# Reshaping a minibinder for a Sel1 repeat protein

The target is a Sel1 repeat family protein from Psychrobacter.

Target sequence: MAQASLGSGYSLGRDGLSKDKVKSFYWFNKAAEQGHASSQYLTGFNYRDGSGVRQDYQKALYWLKKSSDQRYAPAQFSLGIMYSMGEGVRQNKSTAKEWFGKACDNGAQEGCNSYRRLNEQGY

Starting minibinder sequence: EEEEEEEFIEELIEEFEEELEENPDSEKVVNKYMSKLKKSGVSSSRISRKVYQVLMRYIALYLILRLSQ

Every structure and binding outcome here comes from computation, and none from measurement.

## The binder's third helix

The first mutant carries S45V, and its predicted binding improves greatly. Ser45, in the binder's third helix, only grazes target Arg117, whereas valine settles against it. Arginine has a hydrocarbon stem beneath its charged tip, which may explain why a small nonpolar neighbor suits it. This mutant becomes the working design, the baseline for the next comparison.

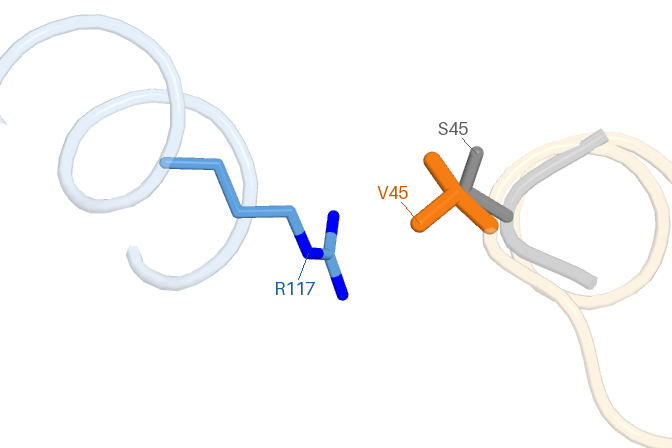
S45V beside target Arg117, with the old side chain in gray, the new one in orange and the target in blue. The close-ups each come from a single predicted structure, whose polar contacts are dashed; the text counts only contacts that most of the models share.

After E5I, R57Y and I59A together, computed binding improves. Binder positions 5 and 59 make no lasting target contact before or after. At 57, arginine hydrogen-bonds to target Ser11 and touches Phe45; tyrosine lies against Leu42, Phe45 and Asn46 and hydrogen-bonds to Asn46. A ring with a polar tip plausibly suits this mixed surface, though the mutant does not isolate it. All three changes are kept.

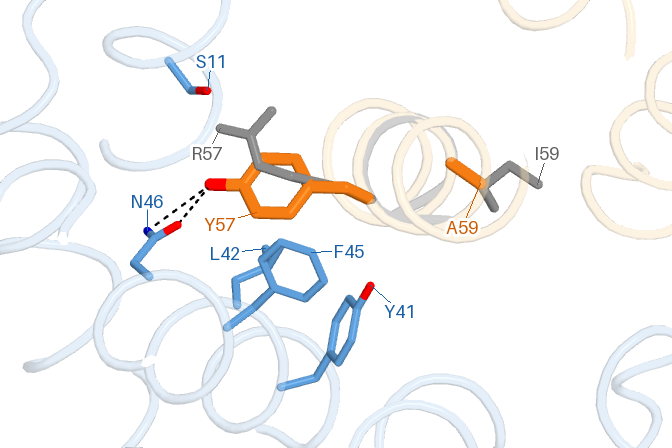
R57Y and I59A, with target Ser11, Leu42, Phe45 and Asn46.

Per the model, R49F leaves recognition of the target about the same. Binder Arg49 touches target Ile81 and Phe100 and hydrogen-bonds to Ser114, but sits near the likewise positive Arg117. Phenylalanine removes that repulsion and adds contact with target Phe77, at the cost of the hydrogen bond. The gains and losses may cancel, and Arg49 stays.

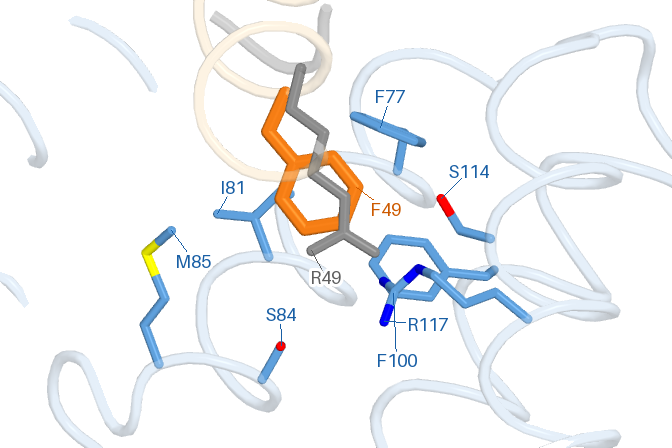
R49F among target Phe77, Ile81, Phe100, Ser114 and Arg117.

All told, the mutant with Y52A, Q53D and L65T is predicted to bind more weakly. Binder Asp53 replaces a hydrogen bond to target Arg48 with a salt bridge and also bonds to Ser78. However, Ala52 offers target Phe77 and Glu110 far less surface than tyrosine, and Thr65 only brushes target Ser8 and Arg14, where leucine rests. Lost packing may outweigh the new polar contacts. None of these changes is kept.

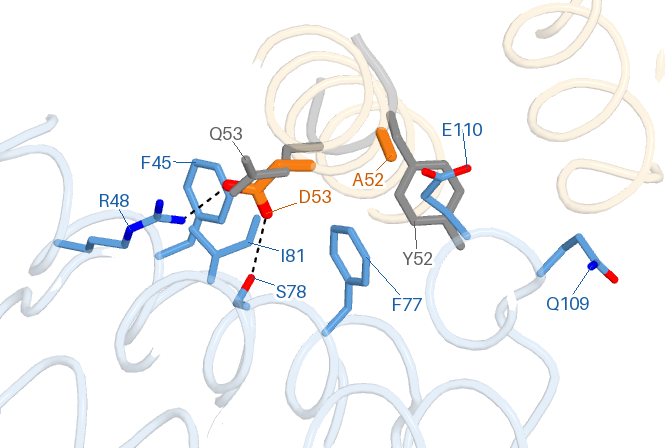
Q53D and Y52A, with target Arg48, Phe77, Ser78 and Glu110.

The binder with R49K roughly matches the working design in predicted binding. Lysine keeps the contact with target Ile81 and the positive charge near Arg117, but loses Phe100 and the bond to Ser114. Those interactions therefore seem to contribute little on balance. The working design keeps arginine.

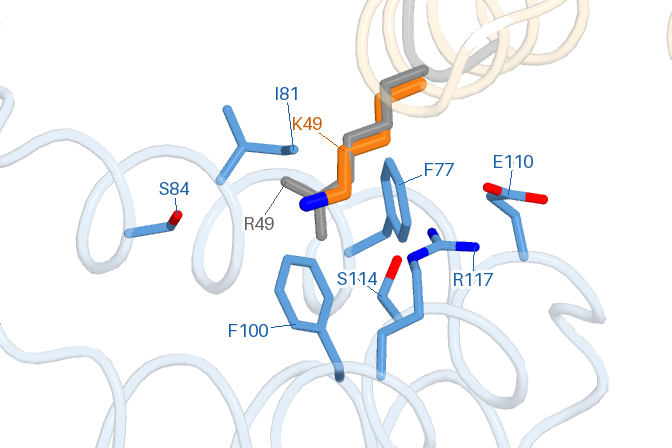
R49K near target Ile81, Phe100, Ser114 and Arg117.

Modelled binding with L67N holds. Neither side chain, near the end of the binder's third helix, engages the target steadily. Elsewhere, the salt bridge to target Arg14 passes from binder Glu21 to Glu17, and binder Lys38 loses its bridge to target Glu110. Contacts can evidently rearrange without moving the outcome. Leu67 remains.

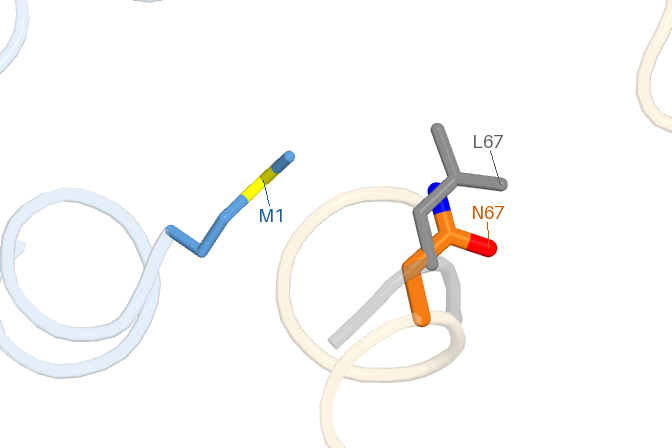
L67N, shown with target Met1.

After M56L, computed binding to the target improves. Methionine and leucine both rest against target Pro74 from the middle of the third helix, and binder Tyr52 gains a hydrogen bond to the backbone of target Gln109. The less flexible leucine may seat this stretch of helix better, although its own contacts do not show why. Leu56 joins the working design.

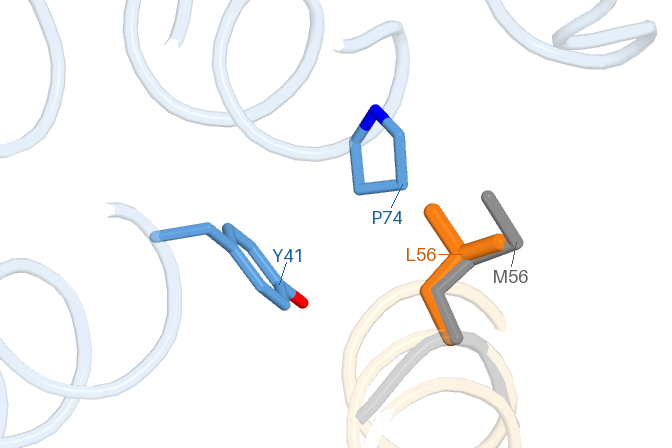
M56L beside target Tyr41 and Pro74.

Per the model, the combination of E1S, S48Q and Y58L enhances recognition of the target. Binder position 1, at the chain's start, and position 48, in the third helix, have no steady target partner in either form. Binder Tyr58 leans on target Leu12, which leucine scarcely reaches. The contacts do not explain the gain, and no single change can claim it. All three carry forward.

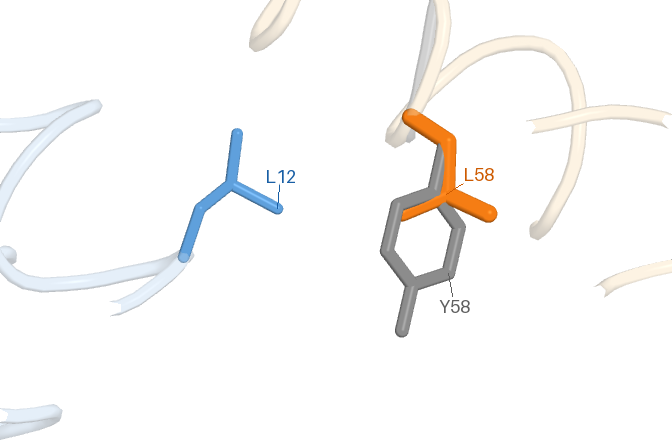
Y58L next to target Leu12.

## The surfaces around target Leu42 and Glu110

Overall, the Y57I mutant is expected to bind much more weakly. Isoleucine still touches target Leu42 and Phe45 and adds Tyr10, but loses both the contact and the hydrogen bond with Asn46. Binder Val45 also parts from target Arg117. This single change suggests that hydrophobicity is not enough at 57, and that tyrosine's reach and hydroxyl matter. Tyr57 stays.

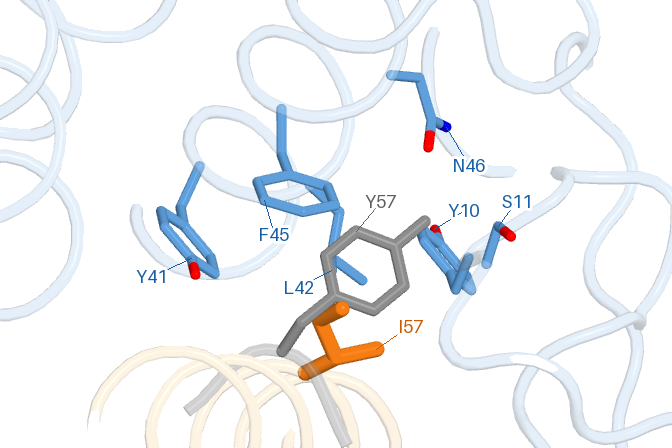
Y57I among target Tyr10, Leu42, Phe45 and Asn46.

The binder with K38R, Y62M and I64Y underperforms the working design in the prediction. Arg38, in its second helix, preserves the salt bridge to target Glu110. Met62 loses tyrosine's contact with target Leu12 and hydrogen bond to Arg14. Tyr64 trades target Ala4 and Ser8 for Trp27, Phe28, Ala31 and Leu42, and the binder shifts. Either the loss at 62 or the bulk at 64 could be responsible, and the set is dropped.

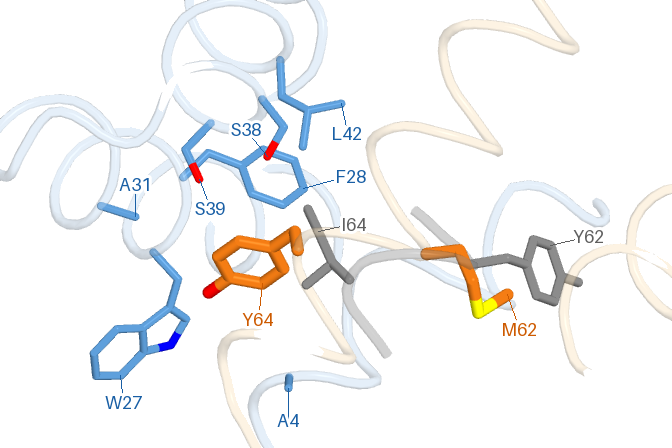
I64Y and Y62M, with target Ala4, Trp27, Phe28, Ala31 and Leu42.

Predicted binding with K38F, Y52F and Q69P worsens sharply. The mutant cannot be placed reliably on the target, so its contacts are unknown. Chemically, binder Phe38 cannot form a salt bridge to target Glu110, and Phe52 lacks a hydroxyl to offer the backbone of target Gln109. Pro69 replaces a terminal glutamine that only skims target Asp15. The lost polar groups are plausible causes, but neither is isolated. Nothing is kept.

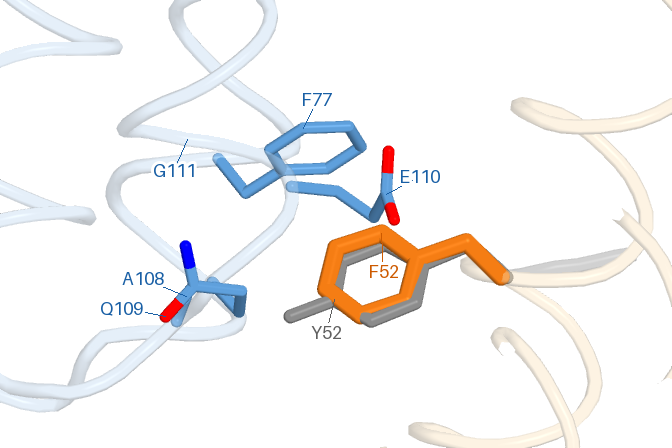
Y52F, with the mutant laid onto the earlier design's pose, near target Phe77, Gln109 and Glu110.

After A60K, computed binding is greatly reduced. Binder Ala60 fits its methyl group against target Tyr41 and Leu42. Lysine keeps Leu42 but leaves Tyr41 for Ser38 and Tyr72, and neighboring binder Leu61 loses touch with target Ser11. Where even alanine makes contact, the surfaces lie close, so a long charged side chain probably fits poorly. Ala60 is retained.

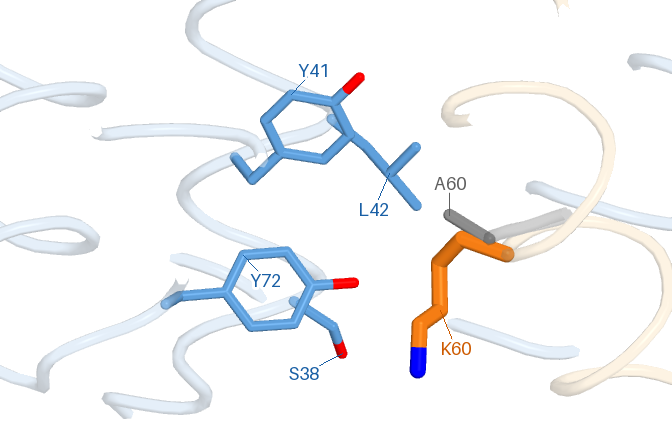
A60K among target Ser38, Tyr41, Leu42 and Tyr72.

Per the model, L61Y severely impairs recognition of the target. Binder Leu61 nestles among target Ser11, Leu12, Phe28 and Leu42, with a backbone hydrogen bond to Ser8. Tyrosine retains only Phe28, the binder shifts, and its Glu21 loses the salt bridge to target Arg14. The ring appears too large for this pocket, and leucine stays.

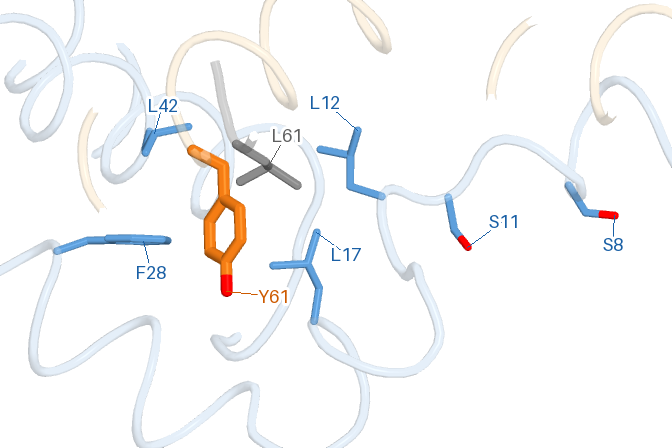
L61Y among target Ser8, Ser11, Leu12, Phe28 and Leu42.

Taken together, E17A, Y57H and I64L give weaker predicted binding. Ala17, in the binder's first helix, loses a faint touch on target Leu12. His57 keeps target Leu42 and Phe45 but misses Asn46, while Leu64 leaves target Ser8 and gains Phe28, Ser38 and a backbone hydrogen bond to Ser5. Losing Asn46 echoes Y57I, making histidine a suspect without clearing the others. The working design is unchanged.

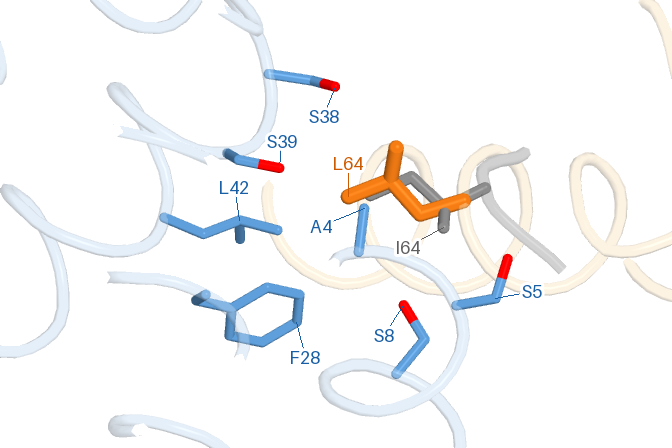
I64L with target Ala4, Ser5, Ser8, Phe28 and Ser38.

## The patch around target Phe77 and Ile81, and the edge at Leu12

The binder with R49F, L63S and L67A is predicted to bind about as well as the working design. Phe49 again exchanges the hydrogen bond to target Ser114 for nonpolar contact that includes Phe77. Binder positions 63 and 67 have no steady partner before or after, which may be why their leucines seem dispensable. These changes are not adopted.

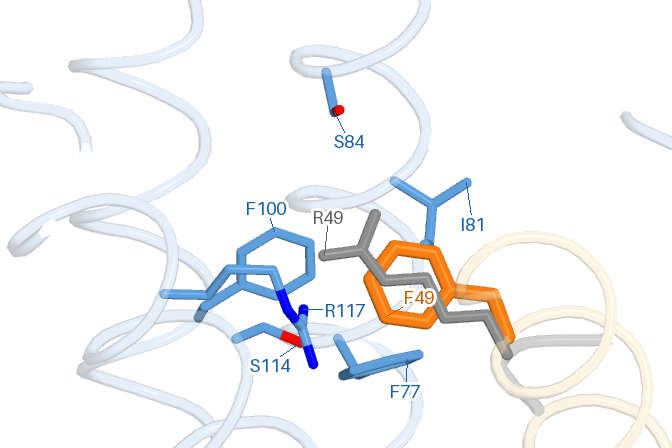
R49F with target Phe77, Ile81, Ser114 and Arg117.

Modelled binding with R49Y, L61E and L63S holds. Binder Tyr49 touches target Phe77 and Ile81 and hydrogen-bonds to Ser114 and Arg117, while Ser63 stays unengaged. Glu61 loses target Phe28 but keeps Leu12, Leu42 and the backbone bond to Ser8, and hydrogen-bonds to Ser11. Set beside L61Y, this suggests that size matters more than polarity at 61, although Tyr49 could be masking a cost. The working design stays as it is.

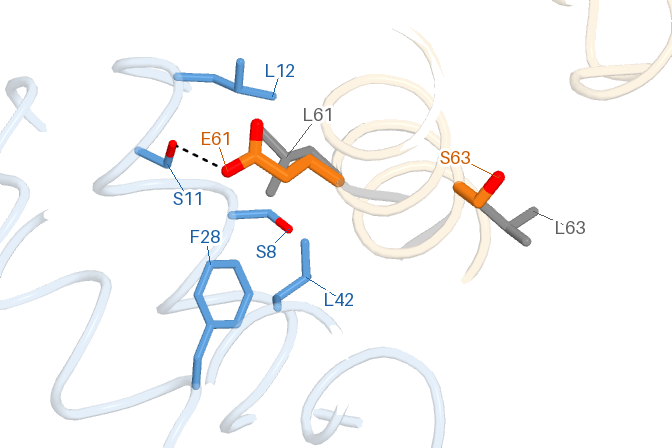
L61E and L63S, with target Ser8, Ser11, Leu12, Phe28 and Leu42.

After K38F, L56E and L65Y, computed binding falls steeply. The binder adopts a different pose. Its Phe38 meets target Asn113, Ser114 and Arg117 instead of bridging to Glu110; Glu56 leaves target Pro74 for a site that includes a salt bridge to Arg48; and Tyr65 swaps target Ser8 for Leu12. These new contacts apparently cannot replace the original fit. Both mutants containing K38F fare very poorly, but neither isolates it. All three changes are discarded.

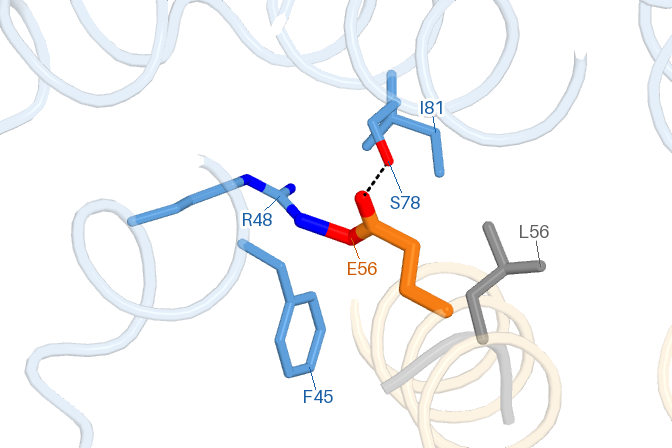
L56E, with the old binder laid onto the new pose, near target Phe45, Arg48, Ser78 and Ile81.

Per the model, Y52E strongly impairs recognition of the target. Glutamate still touches target Phe77 and Glu110, but loses the hydrogen bond to the Gln109 backbone and brings a negative charge close to that of Glu110. Repulsion, the missing bond and the missing ring may all contribute. Binder Tyr52 is kept.

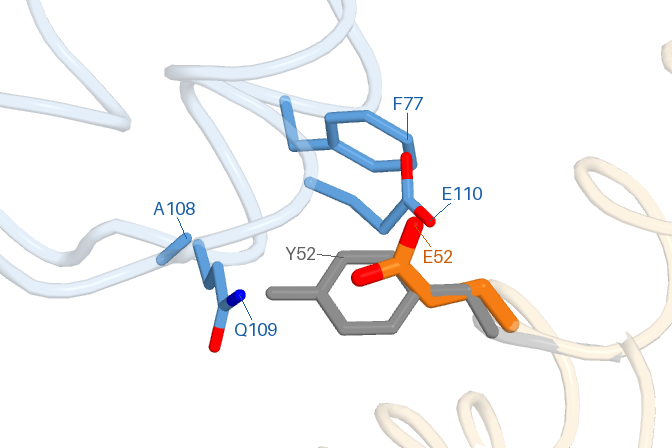
Y52E beside target Phe77, Gln109 and Glu110.

All told, the E17A mutant is predicted to bind much as the working design does. Binder Glu17 only brushes target Leu12, and alanine makes no lasting contact, so there seems little to lose. This points to Y57H, I64L or both as the source of the earlier decline in their company. Glu17 remains.

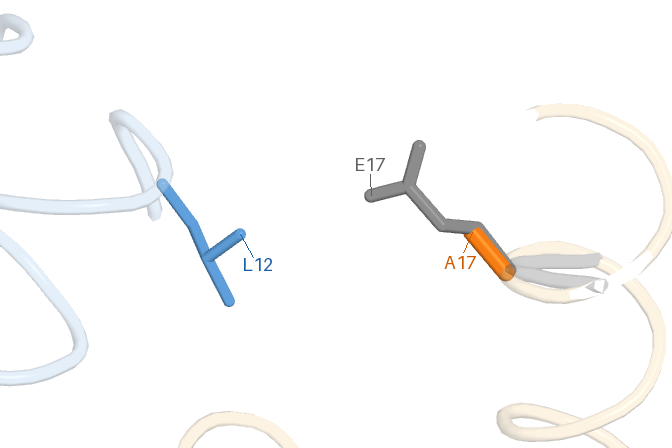
E17A near target Leu12.

## The whole interface

The best design carries E1S, E5I, S45V, S48Q, M56L, R57Y, Y58L and I59A. Its interface is modelled with confidence, and its predicted binding is far better than that of the starting design.

Final sequence: SEEEIEEFIEELIEEFEEELEENPDSEKVVNKYMSKLKKSGVSSVRIQRKVYQVLLYLAALYLILRLSQ

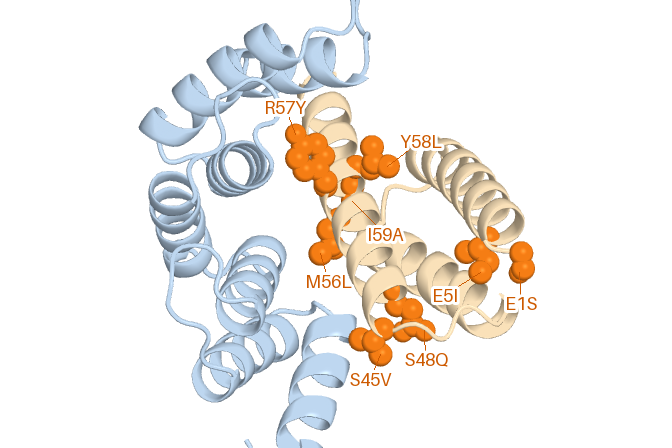
The final complex, with the target in pale blue, the binder in pale orange and side chains that differ from the start as orange spheres.

The predictions favor a binder whose third helix carries the interface. Single changes support valine at 45 against target Arg117, leucine at 56 against target Pro74, and tyrosines at 52 and 57, each combining ring packing with a hydrogen bond, to target Gln109 and Asn46 respectively. Near target Leu42, they favor a very small side chain at 60 and one of roughly leucine's size at 61.

Evidence from combined changes more tentatively favors keeping binder Gln53, Tyr62, Ile64 and Leu65, along with a positive charge at 38 facing target Glu110. Binder position 49 accepts basic or aromatic side chains, and 17, 63 and 67 appear tolerant.

The changes to avoid, by these predictions, are a negative charge at 52, a shorter side chain at 57 that gives up target Asn46, a long charged one at 60 and a bulky ring at 61.